# Nanobody replacements against a lipocalin-like protein

The target is a lipocalin-like domain-containing protein from Gammaproteobacteria.

Target sequence: MSEQYNRALLAGRWYRMEMNDVGHQLVEYAELCLDGSFEFSFVEQTSQGEIVSQIIELGDWGLVGDIHFTITQEEVVDGEHYRADLNDENNYQAYKVLALDSQIFKYQHIVSNEVFILRRVVDKIGHC

Starting nanobody, numbered sequentially along the chain: QVQLQESGGGLVQPGGSLRLSCAASGFDFSKGYMSWVRQAPGEGREWVSGINLKTGSTDYADSVKGRFTIARDNVKNTLYLLMDSLKSDDTAVYYCAKVNGFGYRRRGRSSISWGQGTQVTVSS

Predicted complex (target, then binder):
């Protein structure tokens, strides 16, 4: 039987950080609002601090049992807004929640099986 | 699918010069970020140089500054590494890399596409 996770606990602001094989820092910020909207920010910087890529995604999210899902409605790429192509399956994503508490959100993509761990932004909740 | 093919490596004497080429396809060559990375026998990978294809901004590892030049040809979709004043410790396999970023995998891992590499050997 699948575990049930608290939607209100998943709401909030989260981040993760990694380094890639050419030494770039990659940061994801994720804001999940109680009204069902999200804003994700993905930033990649060189080791010298040059921003290589900045992407914002906007859309709708949910949580049913242990399944977290997102539908991307809009992208902002380097300040330019683009409507998501609703025929593109990559704008529909689902994840199995593996752990969720006040500090940690761990999830696994249901197709790729990749696992990610996000930490709650500790200083304040965003502007939702 | 990003495809990268390096060429132009070879055997050269100390103080010599080489030009490496990386033929690229499968992405918009007018933007993104590309790098040269080298790996000497028994060592880890060493970033050598990078270029922001949108802005033209370039950067170099301290070990190659003043000797190596990264360049590109947007008509031929080709990245170059011009190597001058070669030293024996420049001996390595040189890889061309395309930084793909987060791509379509929303919340996914950033990825890098790699070429097969070209051998540069500097010996007297």
């Amino acid at each position: 039987m699948s575990e049930q996770y608290n939607r209100a606990l998943l709401a909030g602001r989260w981040y993760r950080m990694e380094m890639n094989d050419v030494g770039h820092q990659l940061v994801e910020y994720a804001e999940l609002c109680l009204d069902g909207s999200f804003e994700f920010s993905f930033v990649e910087q060189t080791s010298q601090g040059e921003i290589v890529s900045q992407i914002i995604e906007l859309g709708d999210w949910g949580l049913v049992g242990d399944i977290h899902f997102t539908i991307t409605q809009e992208e902002v790429v380097d300040g330019e807004h683009y409507r998501a192509d609703l025929n593109d399956e990559n704008n529909y994503q689902a994840y199995k929640v593996l752990a969720l508490d006040s500090q940690i959100f761990k999830y696994q993509h249901i197709v790729s099986n990749e696992v990610f761990i996000l930490r709650r932004v500790v200083d304040k909740i965003g502007h939702c | 699918q990003v495809q990268l093919q390096e060429s132009g490596g070879g055997l050269v004497q100390p103080g010599g010069s080489l030009r490496l080429s990386c033929a690229a396809s499968g992405f918009d060559f007018s933007k993104g970020y590309m790098s040269w990375v080298r790996q000497a026998p028994g060592e880890g990978r060493e970033w050598v140089s990078g270029i922001n294809l949108k802005t033209g901004s370039t950067d170099y590892a301290d070990s190659v500054k003043g000797r190596f030049t990264i360049a590109r040809d947007n008509v031929k979709n080709t990245l170059y590494l011009l190597m001058d004043s070669l030293k024996s410790d420049d001996t390595a396999v040189y890889y061309c890399a395309k930084v793909n970023g987060f791509g379509y995998r929303r919340r996914g891992r950033s990825s890098i596409s790699w070429g097969q590499g070209t051998q540069v050997t500097v010996s007297s």

All structures and effects on binding here come from a computer model of the interface, and none has been measured.

## CDR3 and the target's glutamates

Replacing arginine 105 with valine and arginine 106 with proline in the nanobody gives a poorer predicted binder. Arg105 forms a salt bridge with target Glu114, and Arg106 with target Glu57 and Glu75. Val105 and Pro106 merely rest against target Asn90 and Phe116, which probably does not repay the lost charge pairing. The starting design remains the template, the best design so far.

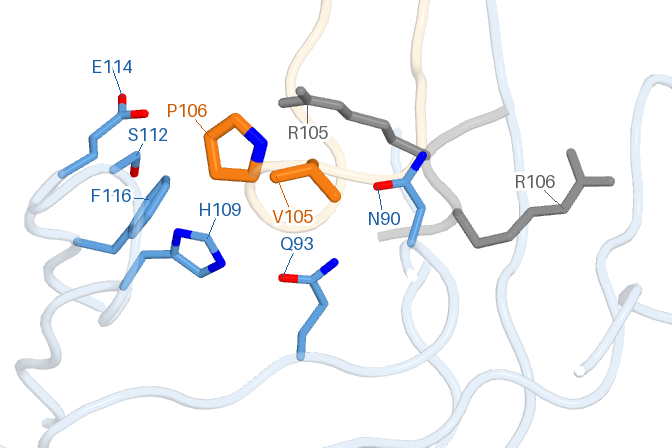
Arginine 105 to valine and arginine 106 to proline, overlaid in the new pose, with old side chains gray, new ones orange, and target residues including Asn90, Glu114 and Phe116 blue. Only one of the repeated predictions is pictured each time, with dashes for its possible hydrogen bonds; the text follows the consensus of the predictions, so the two can differ.

With arginine 107 to serine, glycine 108 to isoleucine and serine 110 to glycine, predicted binding is greatly reduced. The template's Arg107 lies in a pocket formed by target Phe40, Phe42, Tyr95 and Tyr107, where it pairs with Glu28. Serine is too short to do the same, a plausible cause, although this mutant cannot be placed reliably on the target.

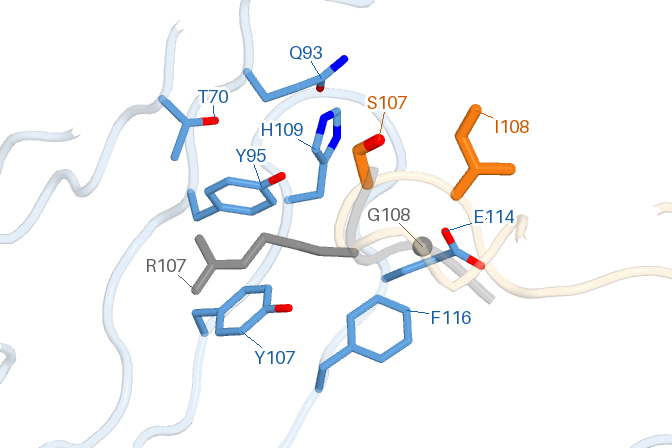
Arginine 107 to serine and glycine 108 to isoleucine, laid onto the template's pose near target Tyr95, Tyr107 and Phe116.

The mutant with asparagine 52 to histidine, arginine 107 to lysine and glycine 108 to tryptophan is expected to be a much weaker binder. In the template, Asn52 hydrogen-bonds to target Glu50 and the Gly108 backbone to target Arg16. Keeping a positive charge at 107 is not enough in this combination, and no dependable pose emerges to show why.

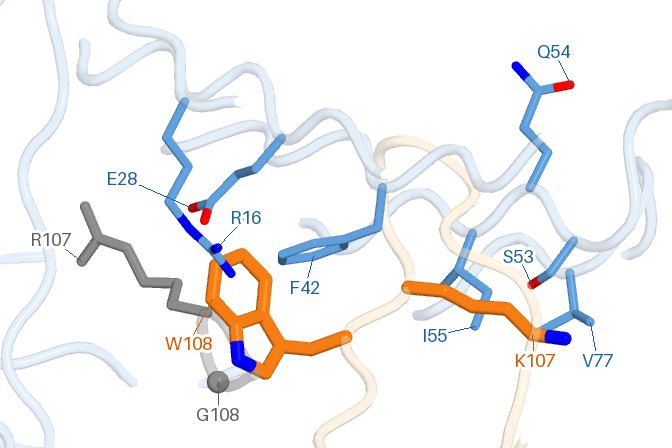
Arginine 107 to lysine and glycine 108 to tryptophan, laid onto the template's pose near target Arg16, Glu28 and Phe42.

Glycine 103 to serine, tyrosine 104 to isoleucine and arginine 105 to glycine together are predicted to improve binding greatly. The pose shifts: where Tyr104 lay against target Asn90, Ile104 sits on target Glu75, Val77 and Tyr82, whose nonpolar surfaces suit a branched hydrocarbon. Position 105 trades its salt bridge with target Glu114 for a backbone hydrogen bond to Glu75, while Ser103 only grazes the target. Glycine may let the loop bend so that isoleucine reaches this patch, but the replacements share the credit. This mutant becomes the template.

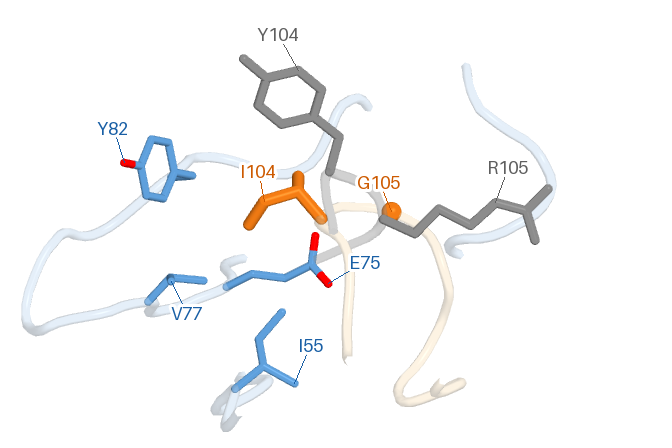
Tyrosine 104 to isoleucine and arginine 105 to glycine, overlaid in the new pose beside target Ile55, Glu75, Val77 and Tyr82.

## CDR1 and CDR2 alongside CDR3

Predicted binding is reduced by aspartate 59 to asparagine, isoleucine 104 to arginine and serine 110 to asparagine. In a shifted pose, Arg104 leaves the target's Val77 patch for its aromatic pocket and pairs with Glu28. Asn110 loses the hydrogen bond that serine makes to target Glu44. The new salt bridge looks attractive, but apparently does not offset what is given up.

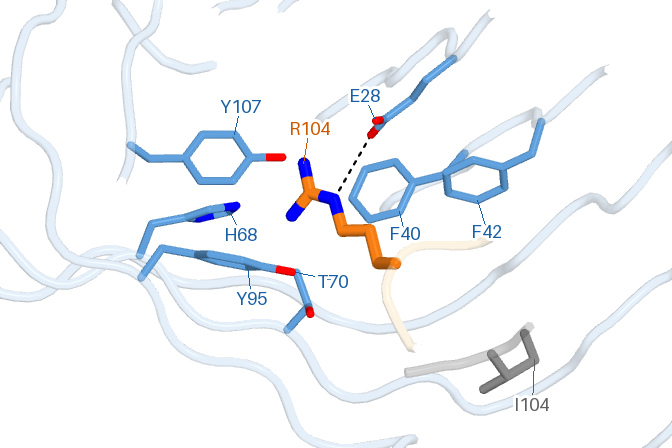
Isoleucine 104 to arginine, overlaid in the new pose among target Glu28, Phe40, Phe42, His68 and Tyr95.

Combining tyrosine 33 to tryptophan, isoleucine 104 to proline and glycine 105 to arginine makes a poorer predicted binder. Trp33 stays on target Thr46 and Val52, exchanging a hydrogen bond to Glu50 for one to His24. Pro104 hardly reaches the patch that isoleucine covers, and Arg105 loses the backbone bond to target Glu75. These CDR3 losses seem the likelier cause.

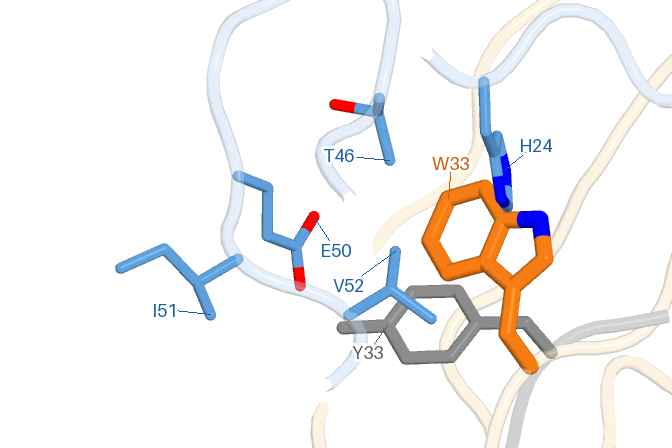
Tyrosine 33 to tryptophan, with target His24, Thr46, Glu50 and Val52.

Serine 35 to leucine, asparagine 52 to alanine and serine 57 to glutamine are predicted to impair binding severely. The mutant's position is uncertain, so the clues come from the template. Ser35 sits against target Val22, where leucine may be too large, and alanine cannot supply the hydrogen bond from Asn52 to target Glu50.

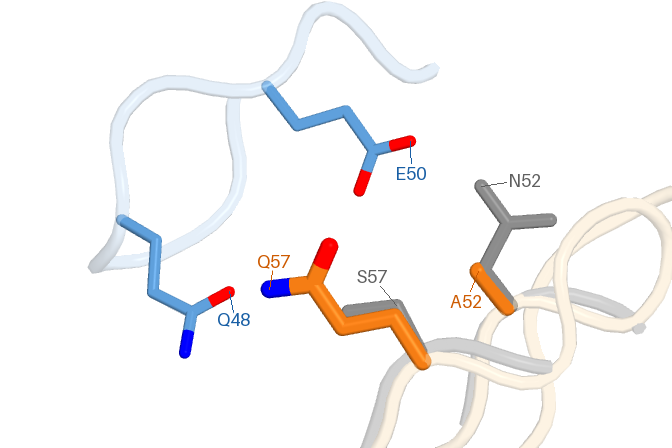
Serine 57 to glutamine and asparagine 52 to alanine, laid onto the template's pose near target Gln48 and Glu50.

A mutant carrying valine 99 to tyrosine, glycine 105 to tyrosine and glycine 108 to phenylalanine is a far poorer predicted binder. The template's Val99 contacts target His24, and its glycines bring the backbone close enough to bond with target Glu75 and Glu57. Aromatic rings could crowd these close approaches, though there is no trustworthy pose to check.

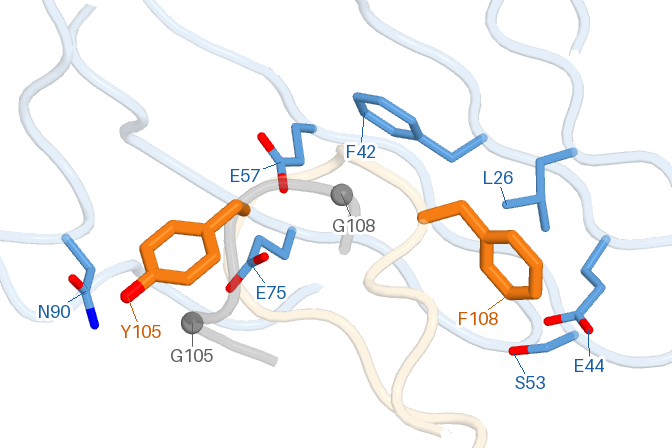
Glycine 105 to tyrosine and glycine 108 to phenylalanine, laid onto the template's pose near target Phe42, Glu57 and Glu75.

## CDR3 across the target's strands

Glycine 108 to asparagine with arginine 109 to serine is expected to give a weaker binder. Neither new residue holds a steady contact. The backbone bond from 108 to target Glu57 disappears, as does the salt bridge that Arg109 makes with target Glu114 in this template, and either loss could account for the result.

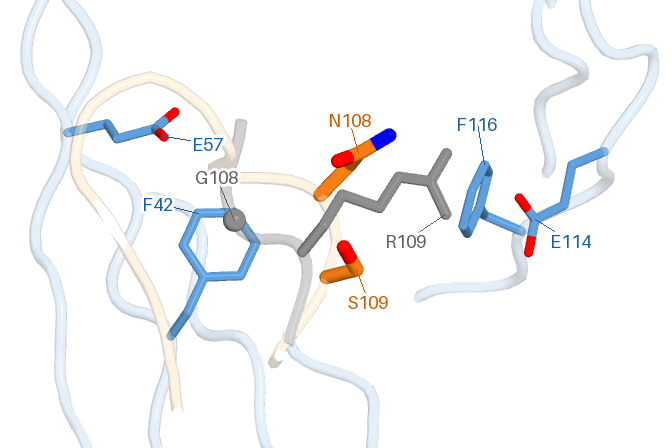
Glycine 108 to asparagine and arginine 109 to serine, with target Phe42, Glu57, Glu114 and Phe116.

With arginine 106 to glycine and arginine 107 to alanine, predicted binding is greatly improved. In the template, Arg106 only brushes the target, and Arg107 contacts target Gln93 and Tyr95 without its original salt bridge. The small replacements touch little themselves, but the Gly105 backbone gains a hydrogen bond to target Asn90. Removing long, underused side chains may let the loop settle, which suggests that a residue's value should be reassessed whenever the pose moves. This mutant is the new template.

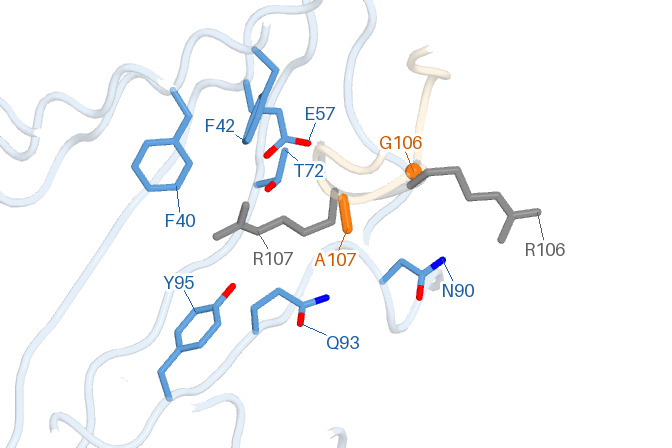
Arginine 106 to glycine and arginine 107 to alanine, with target Glu57, Asn90, Gln93 and Tyr95.

Pairing phenylalanine 102 to glutamine with arginine 109 to lysine yields a far poorer predicted binder. The template's Phe102 lies across the target strands spanning Phe42 to Glu44 and Ser53 to Ile55. Polar, flexible glutamine is probably a poor substitute for that flat ring, and lysine may pair differently with target Glu114. The modelled complex is too uncertain to confirm either idea.

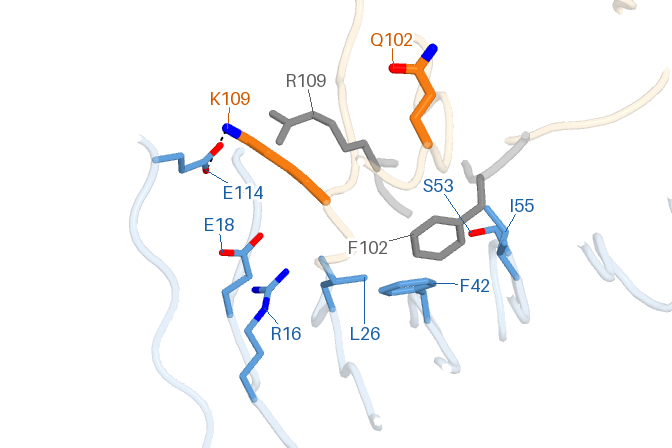
Phenylalanine 102 to glutamine and arginine 109 to lysine, with target Phe42, Ser53, Ile55 and Glu114.

## The target's Glu50 loop and its neighbours

Tyrosine 33 to proline, asparagine 52 to aspartate and aspartate 59 to asparagine sharply reduce predicted binding. No convincing pose results. Proline removes a ring that rests on target Thr46 and Val52, while Asp52 would turn a hydrogen-bond donor into a negative charge beside target Glu50. Both are plausible penalties.

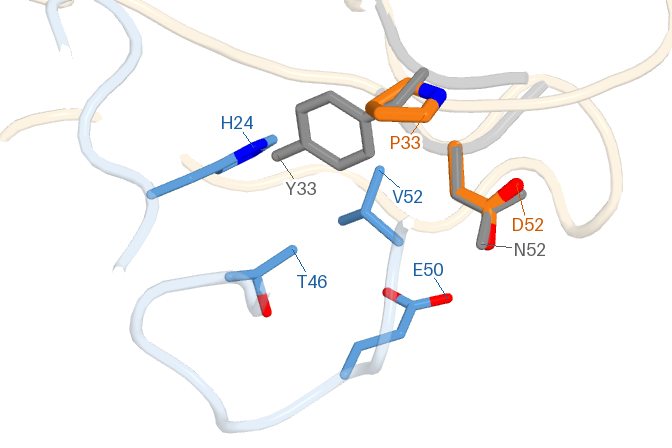
Tyrosine 33 to proline and asparagine 52 to aspartate, laid onto the template's pose near target Thr46, Glu50 and Val52.

The mutant with phenylalanine 102 to tyrosine and glycine 108 to glutamate is expected to be a much weaker binder. Tyr102 keeps the contacts of phenylalanine, so suspicion leans toward Glu108, which meets target Phe42 but loses the backbone bond to target Glu57 and may repel that acid. Elsewhere, Ile104 loses contact with target Glu75, and Gly105 its bond to target Asn90.

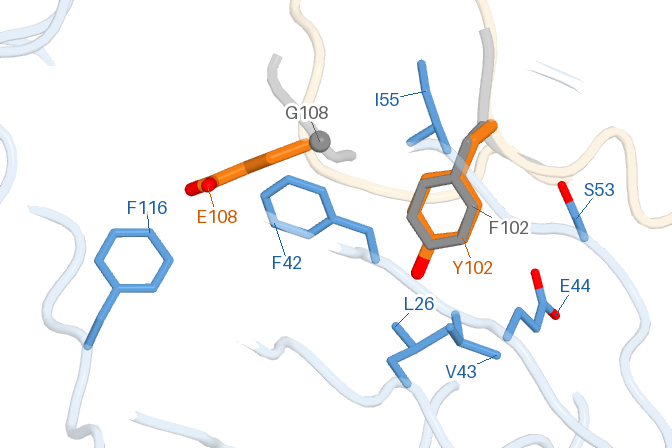
Phenylalanine 102 to tyrosine and glycine 108 to glutamate, with target Phe42, Glu44, Ser53 and Ile55.

Asparagine 52 to histidine, alanine 97 to isoleucine and valine 99 to glutamine are predicted to impair binding greatly. These positions face target Glu50, Val22 and His24 respectively, and each replacement is larger than the original. Crowding is a reasonable guess, but the mutant has no reliable placement.

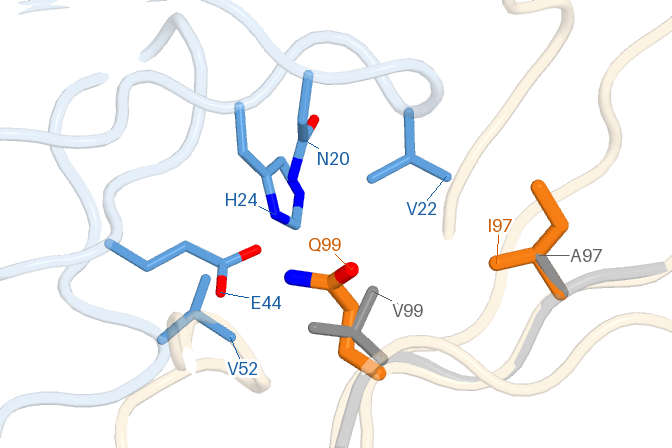
Alanine 97 to isoleucine and valine 99 to glutamine, laid onto the template's pose near target Asn20, Val22 and His24.

Serine 35 to asparagine plus aspartate 59 to serine makes a far poorer predicted binder. The template's Ser35 touches target Val22, and its Asp59 touches target Gln48. The mutant's pose is unresolved, and those modest contacts do not explain so large an effect.

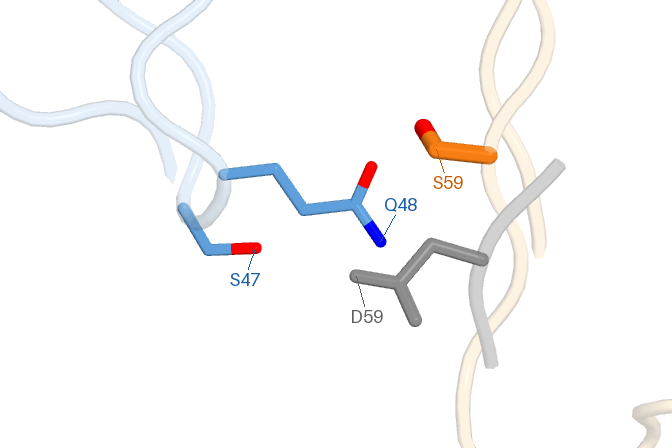
Aspartate 59 to serine, with target Ser47 and Gln48.

## The CDR3 backbone

With glycine 105 to serine and serine 110 to threonine, predicted binding is reduced. Ser105 keeps the backbone bonds to target Glu75 and Asn90 and adds a hydrogen bond to Asn91, while Ala107 gains a backbone bond to target Glu57. Thr110, however, loses the bond to target Glu44. That loss or strain at 105 may outweigh the gains, but the contacts leave it open.

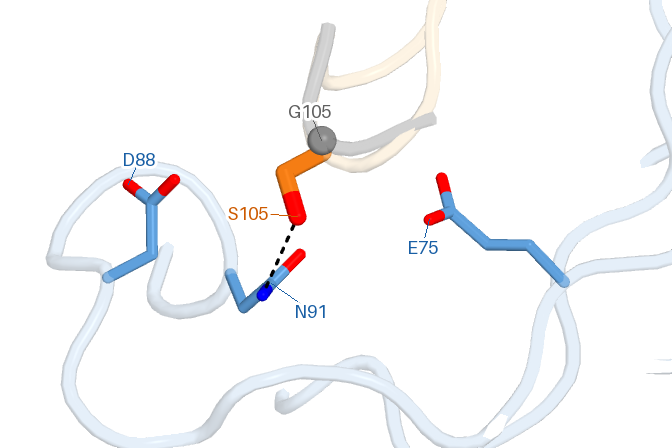
Glycine 105 to serine, with target Glu75, Asp88 and Asn91.

Isoleucine 104 to proline, glycine 108 to leucine and arginine 109 to lysine are expected to produce a much weaker binder. Lys109 preserves the salt bridge with target Glu114, and Pro104 still meets target Val77 and Tyr82, though no longer Glu75. The backbone bonds from 108 to target Glu57 and from 105 to target Asn90 vanish, suggesting that added bulk and stiffness unseat the loop.

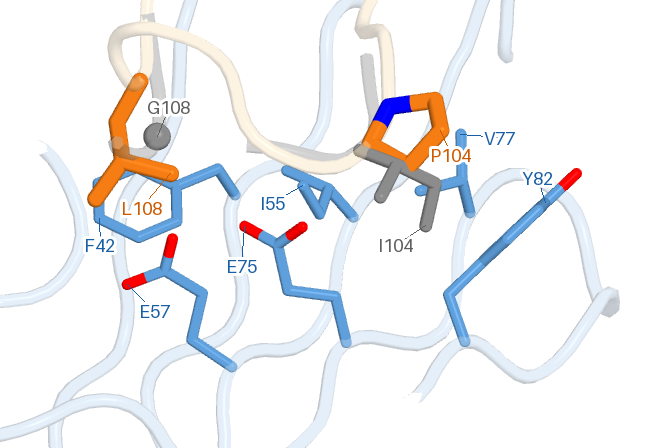
Isoleucine 104 to proline and glycine 108 to leucine, with target Phe42, Glu57, Val77 and Tyr82.

Bringing together valine 99 to isoleucine, glycine 101 to proline and alanine 107 to arginine greatly reduces predicted binding. Ile99 and Pro101 gain nonpolar contacts, and Arg107 pairs with target Glu28 again, but close to the positive charge of target Arg16. The pose shifts, separating binder Ser35, Arg45 and Asn52 from target Val22, Asp21 and Glu50 respectively. The local gains seem to come at the expense of the wider interface.

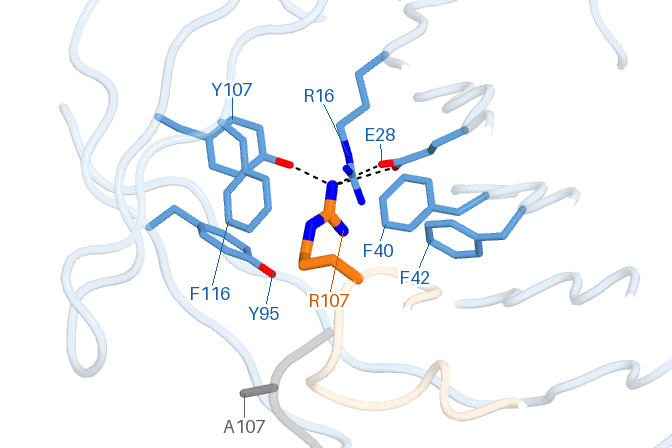
Alanine 107 to arginine, overlaid in the new pose among target Arg16, Glu28, Tyr95, Tyr107 and Phe116.

## The whole interface

The best design carries glycine 103 to serine, tyrosine 104 to isoleucine, arginine 105 to glycine, arginine 106 to glycine and arginine 107 to alanine. It is a far better predicted binder than the starting nanobody, with a confidently modelled interface.

Final sequence: QVQLQESGGGLVQPGGSLRLSCAASGFDFSKGYMSWVRQAPGEGREWVSGINLKTGSTDYADSVKGRFTIARDNVKNTLYLLMDSLKSDDTAVYYCAKVNGFSIGGAGRSSISWGQGTQVTVSS

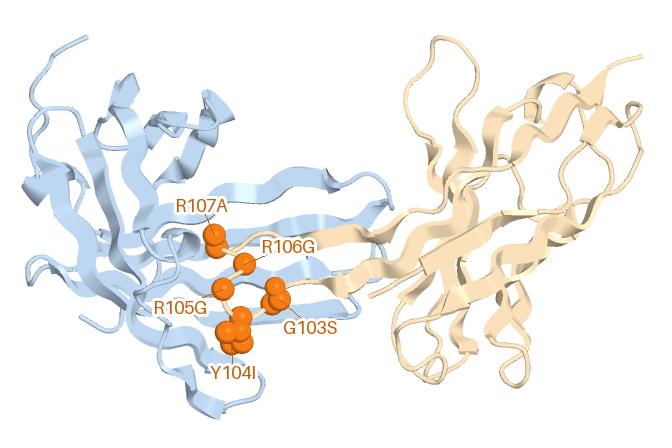
The final complex, with the target pale blue, the binder pale orange and side chains that differ from the start as orange spheres.

The predictions favor a CDR3 that combines hydrophobic anchors with a closely approaching backbone. That means a flat ring at 102 across the target's strands and a branched aliphatic residue at 104 on target Val77 and Tyr82. Glycines at 105 and 108 offer backbone bonds to target Glu75, Asn90 and Glu57, with small residues at 106 and 107 between them. A positive charge at 109 meets target Glu114, and serine at 110 bonds to target Glu44.

Elsewhere, they favor keeping Tyr33 on target Thr46 and Val52, Asn52 as a donor to target Glu50, Asp59 by target Gln48, and compact residues at 35 and 99. The binder's framework residues Val37, Arg45, Trp47 and Trp114 surround target Asp21 and Val22, although no mutant tests them.

Because the replacements come in groups, these preferences are inferences. They argue against bulk at 105 or 108, prolines in the contact loops, and arginines that reach for target Glu28 at the cost of moving the rest of the nanobody.